The target is an esterase, with this sequence: MQVVQKFLWNDRFVTVAMPVGYDEQNPKPFKTVIVQDGDYIFNKLIEDKPRNIMYVGIEPVDRNREYTPWEEKVDQAHYAGNANQYLDMLEFELIPFLKEHYHIFDEAEYLAIGGGSFGALVSLYALLTRPHLFGSYILMSASMWYPNFLDFIKNSKSIEYPRHIYWYVVSKTG

The starting binder is a nanobody, numbered sequentially along its chain: EVQLVESGGGLVQAGGSLRLSCVASGITDDLLAMAWYRQPPGNERDWVATILSDRVFYADSVKGRFTVSRDNAKNTLYLQMNSLEPEDTATYYCWDFIHPIWGQGTLVTVSS

Computed backbone of the complex, before any changes:
């Protein structure tokens, strides 16, 4: 059974599921997965498998603002496009907090980011804008329809390898 | 509505090559966000490759052996598979991230 802690951090809930056999004093190397939509998708990711992986679920304050790369209006929805500020918070605030209080290994080979739908979109945006931060990306049904996102990909610089990208889809007929 | 039809599968000896096709109908874009998946017998579908605009991402197990391309005039996505191994045996499916549907798949069998 993984030990799970939930706390308020920077105006949102963060949930940490400890690796099996976590020893704060002498931790064995473990990977850390930062998961968007921490209250919704988090339980799906940890449901059936104890793992030597720390899962960190982060709830958004405003999903339409934090998970979108630039401002767009689509039908009746408004997306404010604050993903750069959100990813800065992850890089310069959350990861240092996790290193200090949870002793994570913050080299890229030990860090993953992921999520579903817009959570996958912002995770892919992290790959395109700060490719050295995470070594693994877990993309579940990514919202590739987001206006101008494919053009952004076309115009982005090449990303040097290695990186591990896991492209999942949720099958409705599976 | 959008429909995807995979073809080009068959029986091939290890070390051989096959080219799979995925023909899209009812689509009005340029196949800008597409992927190939495969389902080995008795297993879950595994990701093979993703093409986003002009960039292609490959699973480590196929990198250097498989190549994705497309022909927009024919609304067709291709998977060129070289240096095939018995572990590549699977039913291969294409996927459209913009119009999320599956086709029926095409079976590839690689004999040792």
């Amino acid at each position: 059974m993984q030990v799970v802690q939930k706390f308020l951090w920077n105006d949102r809930f963060v949930t940490v599921a400890m690796p099996v056999g976590y020893d704060e004093q002498n931790p064995k190397p473990f990977k850390t997965v930062i998961v968007q939509d921490g209250d919704y998708i988090f339980n799906k990711l940890i449901e059936d498998k104890p793992r030597n992986i720390m899962y960190v679920g982060i709830e958004p304050v405003d999903r339409n603002r934090e998970y979108t790369p630039w401002e767009e209006k689509v039908d009746q929805a408004h997306y404010a496009g604050n993903a750069n500020q959100y990813l800065d918070m992850l890089e310069f605030e959350l990861i240092p907090f996790l290193k200090e209080h949870y002793h994570i290994f913050d080299e890229a080979e030990y860090l993953a980011i992921g999520g579903g739908s817009f959570g996958a979109l912002v995770s892919l945006y992290a790959l395109l804008t700060r490719p050295h931060l995470f070594g693994s990306y877990i993309l579940m049904s990514a919202s590739m329809w987001y206006p101008n996102f494919l053009d952004f990909i076309k115009n982005s610089k090449s990303i040097e390898y290695p990186r591990h990208i896991y492209w999942y889809v949720v099958s409705k007929t599976g | 509505e959008v429909q995807l039809v995979e073809s080009g599968g068959g029986l091939v000896q290890a070390g051989g090559s096959l080219r799979l096709s995925c023909v899209a109908s009812g689509i009005t874009d340029d196949l800008l966000a597409m992927a190939w998946y495969r389902q080995p017998p008795g297993n879950e579908r595994d990701w093979v490759a993703t093409i986003l605009s002009d960039r292609v991402f490959y699973a480590d197990s196929v990198k250097g052996r498989f190549t994705v391309s497309r022909d927009n005039a024919k609304n067709t996505l291709y998977l060129q598979m070289n240096s095939l191994e018995p572990e590549d045996t699977a039913t291969y499916y294409c996927w459209d991230f913009i119009h999320p549907i599956w086709g029926q798949g095409t079976l590839v069998t690689v004999s040792s």

All structures and binding effects here are predictions, obtained by scoring modelled interfaces rather than by measurement.

The first mutant changes the binder's alanine 33 to phenylalanine and proline 100 to glutamate, and it scores above the starting design. In CDR1, Ala33 only grazes the target's Met144, whereas Phe33 packs against Leu124, Met144 and Trp167. In CDR3, Pro100 has no consistent partner, whereas Glu100 hydrogen-bonds to the target's Ser141. Both nonpolar burial and the new bond may help, but they arrive together and the binder shifts, so neither can take the credit. This mutant becomes the running best.

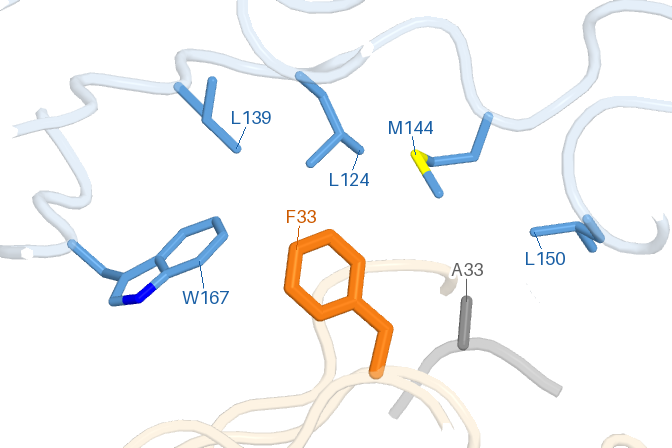
Alanine 33 to phenylalanine near the target's Leu124, Met144 and Trp167, with the old side chain gray, the new one orange and target residues blue. Dashes in these pictures mark polar contacts in a single prediction; the description keeps to bonds found in a majority of the models.

Changing aspartate 30 to phenylalanine and isoleucine 98 to leucine makes predicted affinity much lower. In the running best, Asp30 just brushes the target's Lys154 and Ile98 rests on its Leu150. The model cannot place the mutant reliably, so there are no new contacts to show which substitution is responsible.

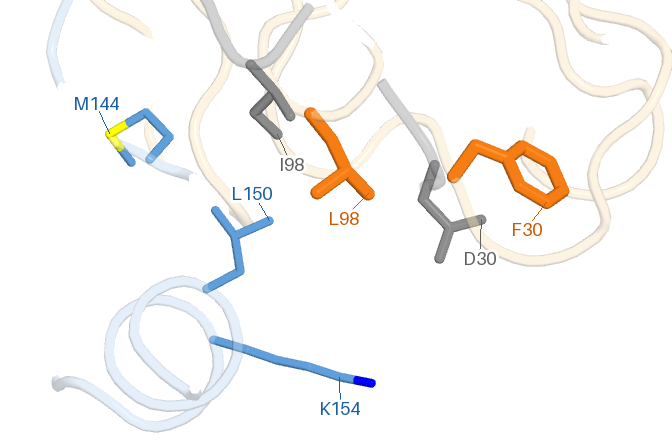
Isoleucine 98 to leucine and aspartate 30 to phenylalanine, with the target's Met144, Leu150 and Lys154.

With aspartate 54 to histidine, in CDR2, the modelled interaction gets weaker. Asp54 has no stable contact, while His54 packs against the target's Glu160 and hydrogen-bonds to it. However, the binder's neighboring Arg55 loses its packing on the target's Ser158, so the new contact may cost more than it brings.

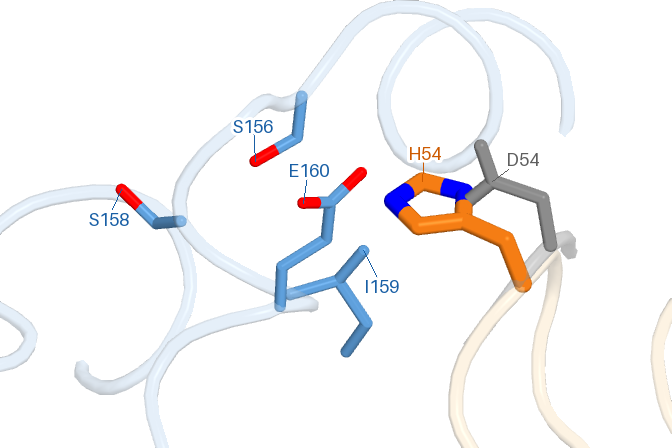
Aspartate 54 to histidine, beside the target's Ser158, Ile159 and Glu160.

The mutant with threonine 50 to valine ranks far lower than the running best. Thr50 lies against the target's Trp167, and with valine no dependable binding arrangement emerges. The side chains are similar in size, which suggests that the hydroxyl matters, though the contacts do not show how.

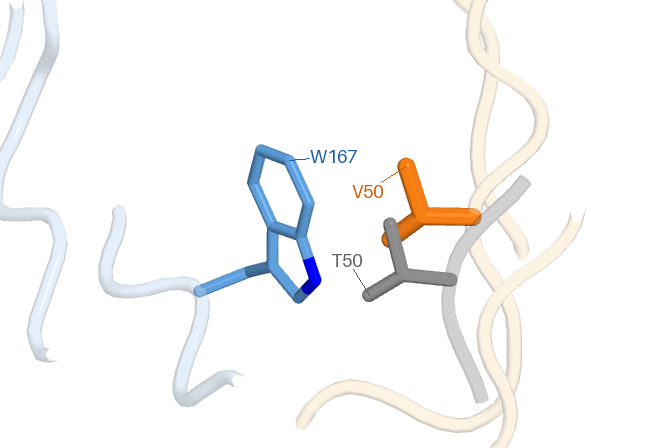
Threonine 50 to valine, next to the target's Trp167.

Taking leucine 52 to phenylalanine leaves the nanobody much less likely to bind, by the model. Leu52 packs against Ile153 in a target helix, and the mutant has no clear docking position. Both side chains are hydrophobic, so the ring's shape is a plausible cause.

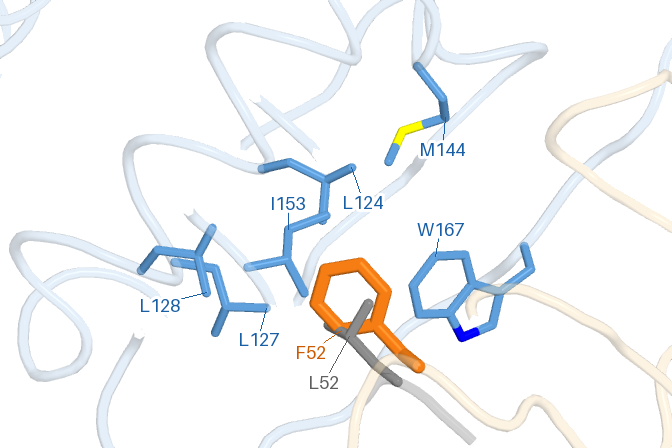
Leucine 52 to phenylalanine, among the target's Leu124, Leu127, Leu128 and Ile153.

Aspartate 30 to valine together with leucine 52 to valine scores far below the running best. The model finds no convincing complex. Valine may be too short to reach the target's Ile153 as Leu52 does, but removing the charge at binder position 30 could also contribute.

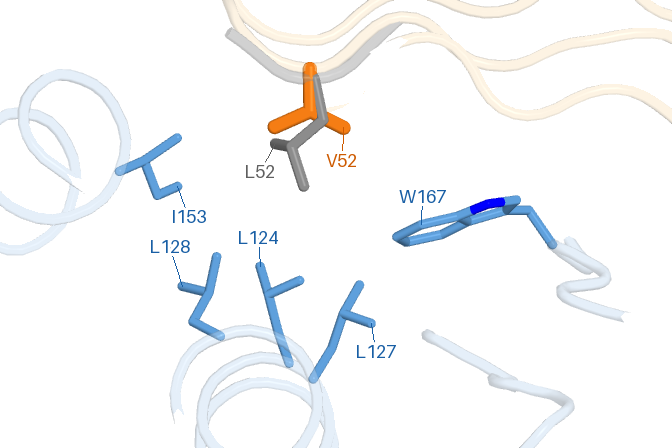
Leucine 52 to valine, laid onto the earlier design's pose, with the target's Leu124, Leu128 and Ile153.

For arginine 55 to glutamate with phenylalanine 57 to leucine, predicted affinity is much lower. Arg55 touches the target's Ser158 and Tyr161 and hydrogen-bonds to the Ile159 backbone, while Phe57 lies against the target's Tyr161, Ile165 and Trp167. The mutant's placement is uncertain, and either the charge reversal or the loss of the ring could be to blame.

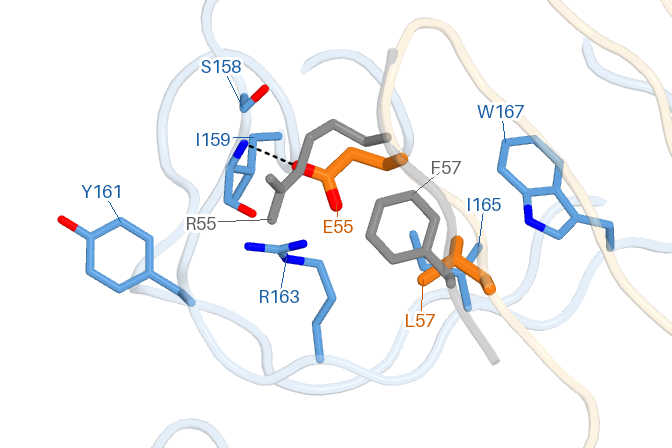
Arginine 55 to glutamate and phenylalanine 57 to leucine, with the target's Ser158, Ile159, Tyr161 and Ile165.

Pairing aspartate 54 to serine with phenylalanine 57 to glutamine makes the modelled interaction much weaker. No trustworthy structure results. Since Asp54 has no regular partner on the target, the likelier cause is putting a polar amide where Phe57 covers nonpolar surface, although the pair does not isolate this.

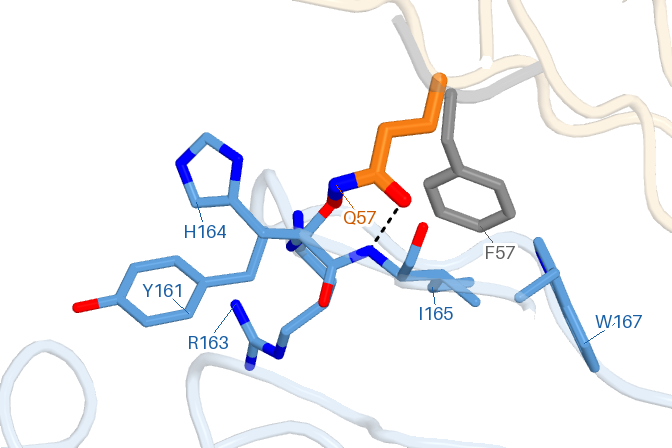
Phenylalanine 57 to glutamine, facing the target's Tyr161, Ile165 and Trp167.

Serine 53 to lysine ranks lower than the running best. Ser53 sits against the target's Ile153, whereas Lys53 packs on its Lys154 and hydrogen-bonds to the backbone of Lys154 and Ser156. Meanwhile, the binder's Arg55 leaves the target's Ser158, and Glu100 loses its bond to Ser141. Accommodating the long side chain seems to disturb contacts elsewhere.

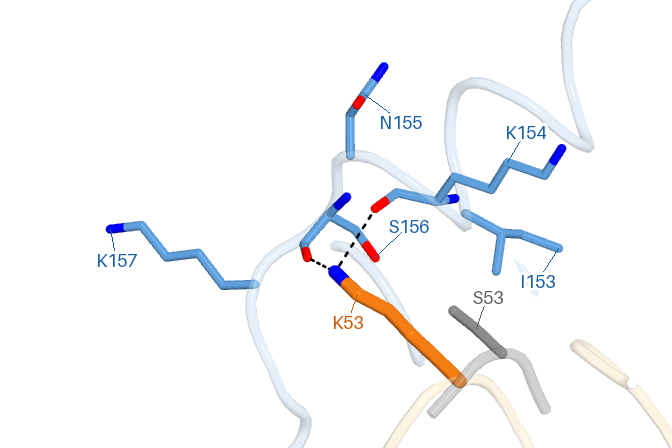
Serine 53 to lysine, alongside the target's Ile153, Lys154 and Ser156.

Phenylalanine 57 to leucine, now on its own, scores below the running best. Leu57 keeps the contact with the target's Ile165 but gives up Tyr161 and Trp167. Leucine is still hydrophobic, yet it probably cannot span as much surface as the flat ring.

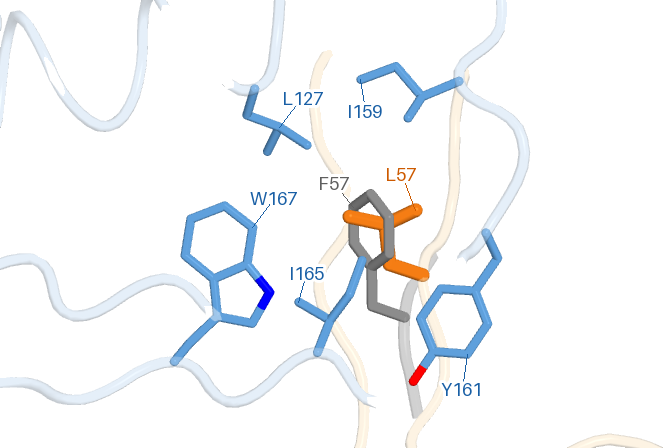
Phenylalanine 57 to leucine, with the target's Tyr161, Ile165 and Trp167.

When leucine 32 to glutamate is combined with phenylalanine 57 to methionine, predicted affinity is about unchanged. Leu32 packs against the target's Leu150, Ile153 and Lys154, while Glu32 keeps only Lys154 and forms a salt bridge with it. Met57 retains only the target's Ile165. The binder also shifts, moving its Phe33 off Met144 and onto Leu150 and Ile153. Gains and losses apparently cancel, and neither substitution is kept.

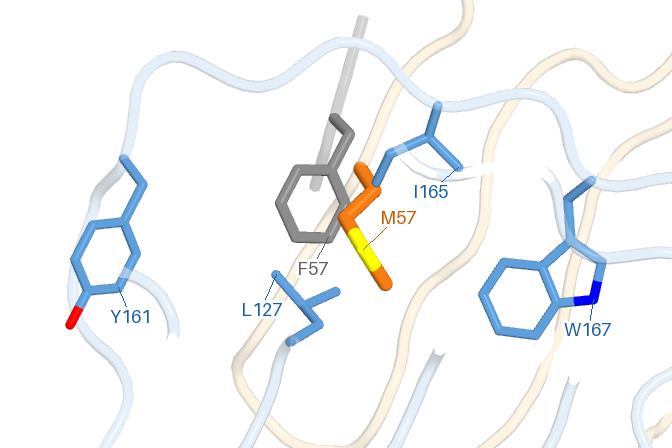
Phenylalanine 57 to methionine, near the target's Leu127, Tyr161, Ile165 and Trp167.

With serine 53 to asparagine, the nanobody is more likely to bind, by the model. Asn53 preserves serine's packing on the target's Ile153, extends it to Lys154 and hydrogen-bonds to the backbone of both. Lysine also reaches the backbone from this position, but the compact amide does so without sacrificing other contacts, which may explain the difference. Asn53 joins the running best.

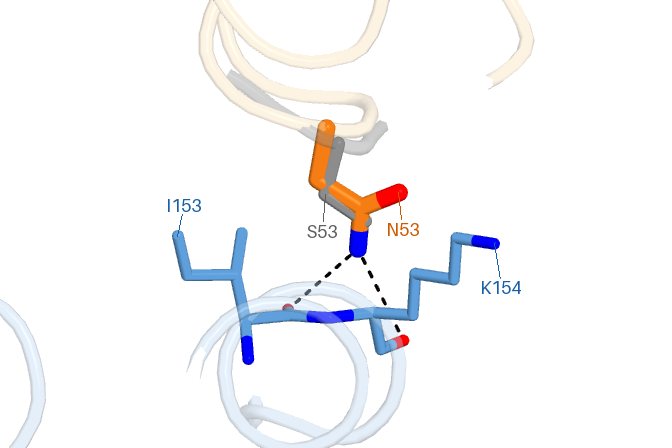
Serine 53 to asparagine, beside the target's Ile153 and Lys154.

Arginine 55 to asparagine ranks higher than this updated design. Here Arg55 bonds to the backbone of the target's Lys157 and leans on Ser158 and Ile159. Asn55 instead packs against Ile159 and bonds to its backbone. A short, neutral side chain may suit this target loop because it gives up less flexibility on binding. The substitution is carried forward.

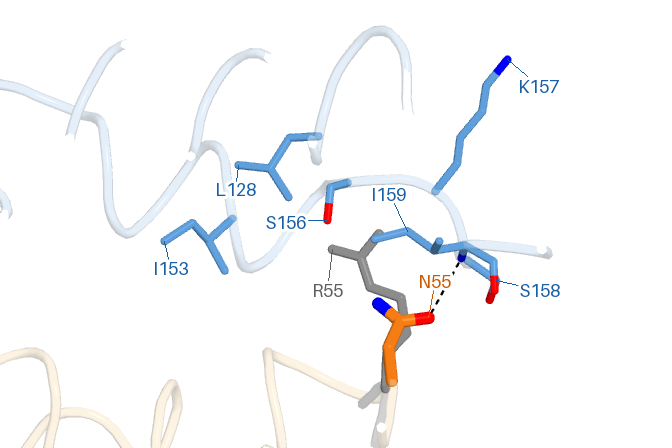
Arginine 55 to asparagine, along the target's Lys157, Ser158 and Ile159.

The modelled interaction gets much weaker with leucine 52 to glutamine. Leu52 rests on the target's Ile153, whereas the mutant cannot be positioned with confidence. Taken with the phenylalanine and valine mutants, this suggests that the site favors both leucine's shape and its nonpolar character.

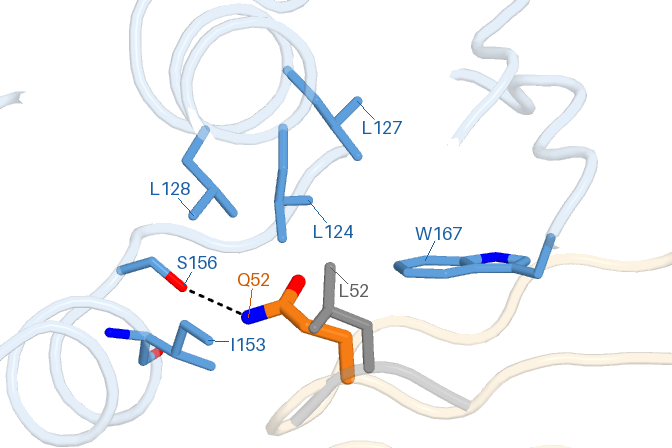
Leucine 52 to glutamine, among the target's Leu124, Leu127, Leu128 and Ile153.

Asparagine 55 to aspartate gives lower predicted affinity. Asp55 keeps the packing and backbone bond at the target's Ile159 and even adds a hydrogen bond to Ser158, but the binder's Ile98 loses touch with the target's Met144. That loss, or the cost of stripping water from a charged group, may outweigh the added bond.

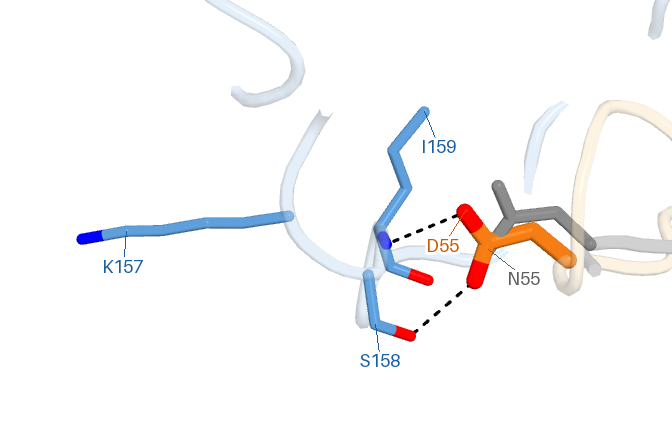
Asparagine 55 to aspartate, with the target's Lys157, Ser158 and Ile159.

In CDR3, phenylalanine 97 to lysine scores far below the running best. Either side chain contacts the target's Trp167, but with lysine the binder's Phe33 parts from Leu139 and its Glu100 from Ser141. A flexible, charged chain probably supports this largely nonpolar region less well than a ring does.

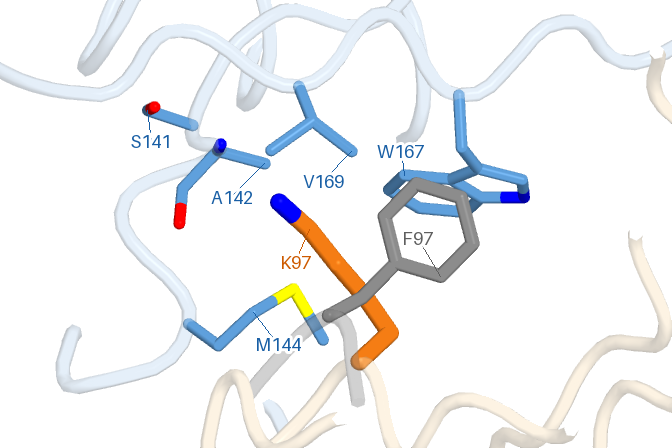
Phenylalanine 97 to lysine, near the target's Ser141, Met144 and Trp167.

A mutant carrying phenylalanine 33 to tryptophan and asparagine 53 to leucine is much less likely to bind, by the model. Phe33 nestles against the target's Leu124, Leu139 and Met144, and Asn53 bonds to the target's backbone. The mutant yields no reliable complex. Tryptophan may be too bulky, and leucine's side chain cannot hydrogen-bond, but these effects cannot be separated.

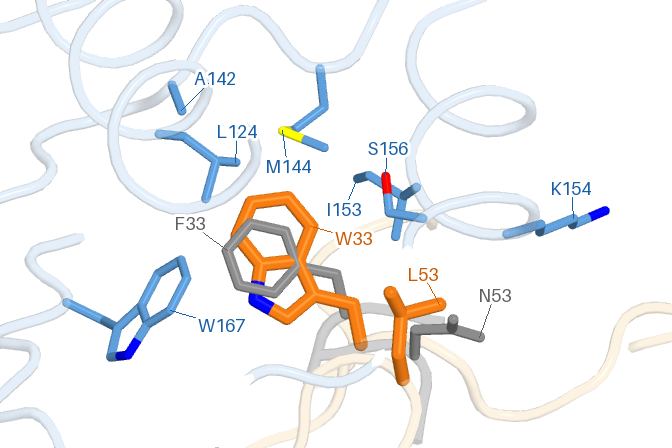
Phenylalanine 33 to tryptophan and asparagine 53 to leucine, with the target's Leu124, Met144, Ile153 and Lys154.

Phenylalanine 57 to leucine, repeated with Asn53 and Asn55 in place, ranks far lower than the running best. Phe57 now touches the target's Ile159 and Ile165, while Leu57 reaches only Ile165. The binder's Asp30 gains a salt bridge to Lys154, but its Leu32, Phe33 and Trp47 lose the target's Leu150, Leu139 and Tyr166, respectively. The same substitution can thus cost more in one background than in another.

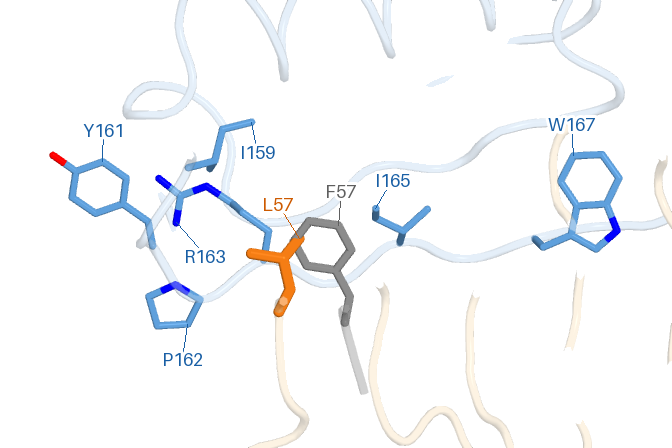
Phenylalanine 57 to leucine, facing the target's Ile159, Tyr161 and Ile165.

The best design overall combines alanine 33 to phenylalanine, serine 53 to asparagine, arginine 55 to asparagine and proline 100 to glutamate. It ranks far higher than the start, and its interface is predicted with confidence.

Its sequence is: EVQLVESGGGLVQAGGSLRLSCVASGITDDLLFMAWYRQPPGNERDWVATILNDNVFYADSVKGRFTVSRDNAKNTLYLQMNSLEPEDTATYYCWDFIHEIWGQGTLVTVSS

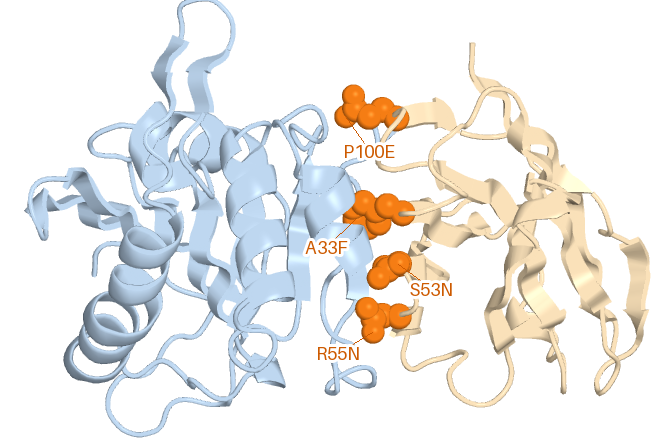
The whole final complex, with the target pale blue, the binder pale orange and side chains that differ from the start as orange spheres.

Against this esterase, the predictions favor closely fitted hydrophobic side chains supported by a few polar contacts. The binder's Phe33 covers the target's Leu124, Leu139 and Met144, and its Glu100 bonds to Ser141, though these are supported only as a pair. Single substitutions argue for keeping the binder's Leu52 against Ile153, Phe57 against Ile159 and Ile165, and Phe97 against Trp167, as well as Thr50, whose role is unclear. The binder's Leu32, Trp47 and Ile98 complete the packing. At binder positions 53 and 55, the model prefers short, neutral amides that hydrogen-bond to the target's backbone.

The predictions disfavor reshaping Leu52 or making it polar, trading the ring at position 57 for leucine or at 97 for lysine, and placing lysine at 53, histidine at 54 or an acidic residue at 55. In these models, a new hydrogen bond tends to pay off when the surrounding packing survives.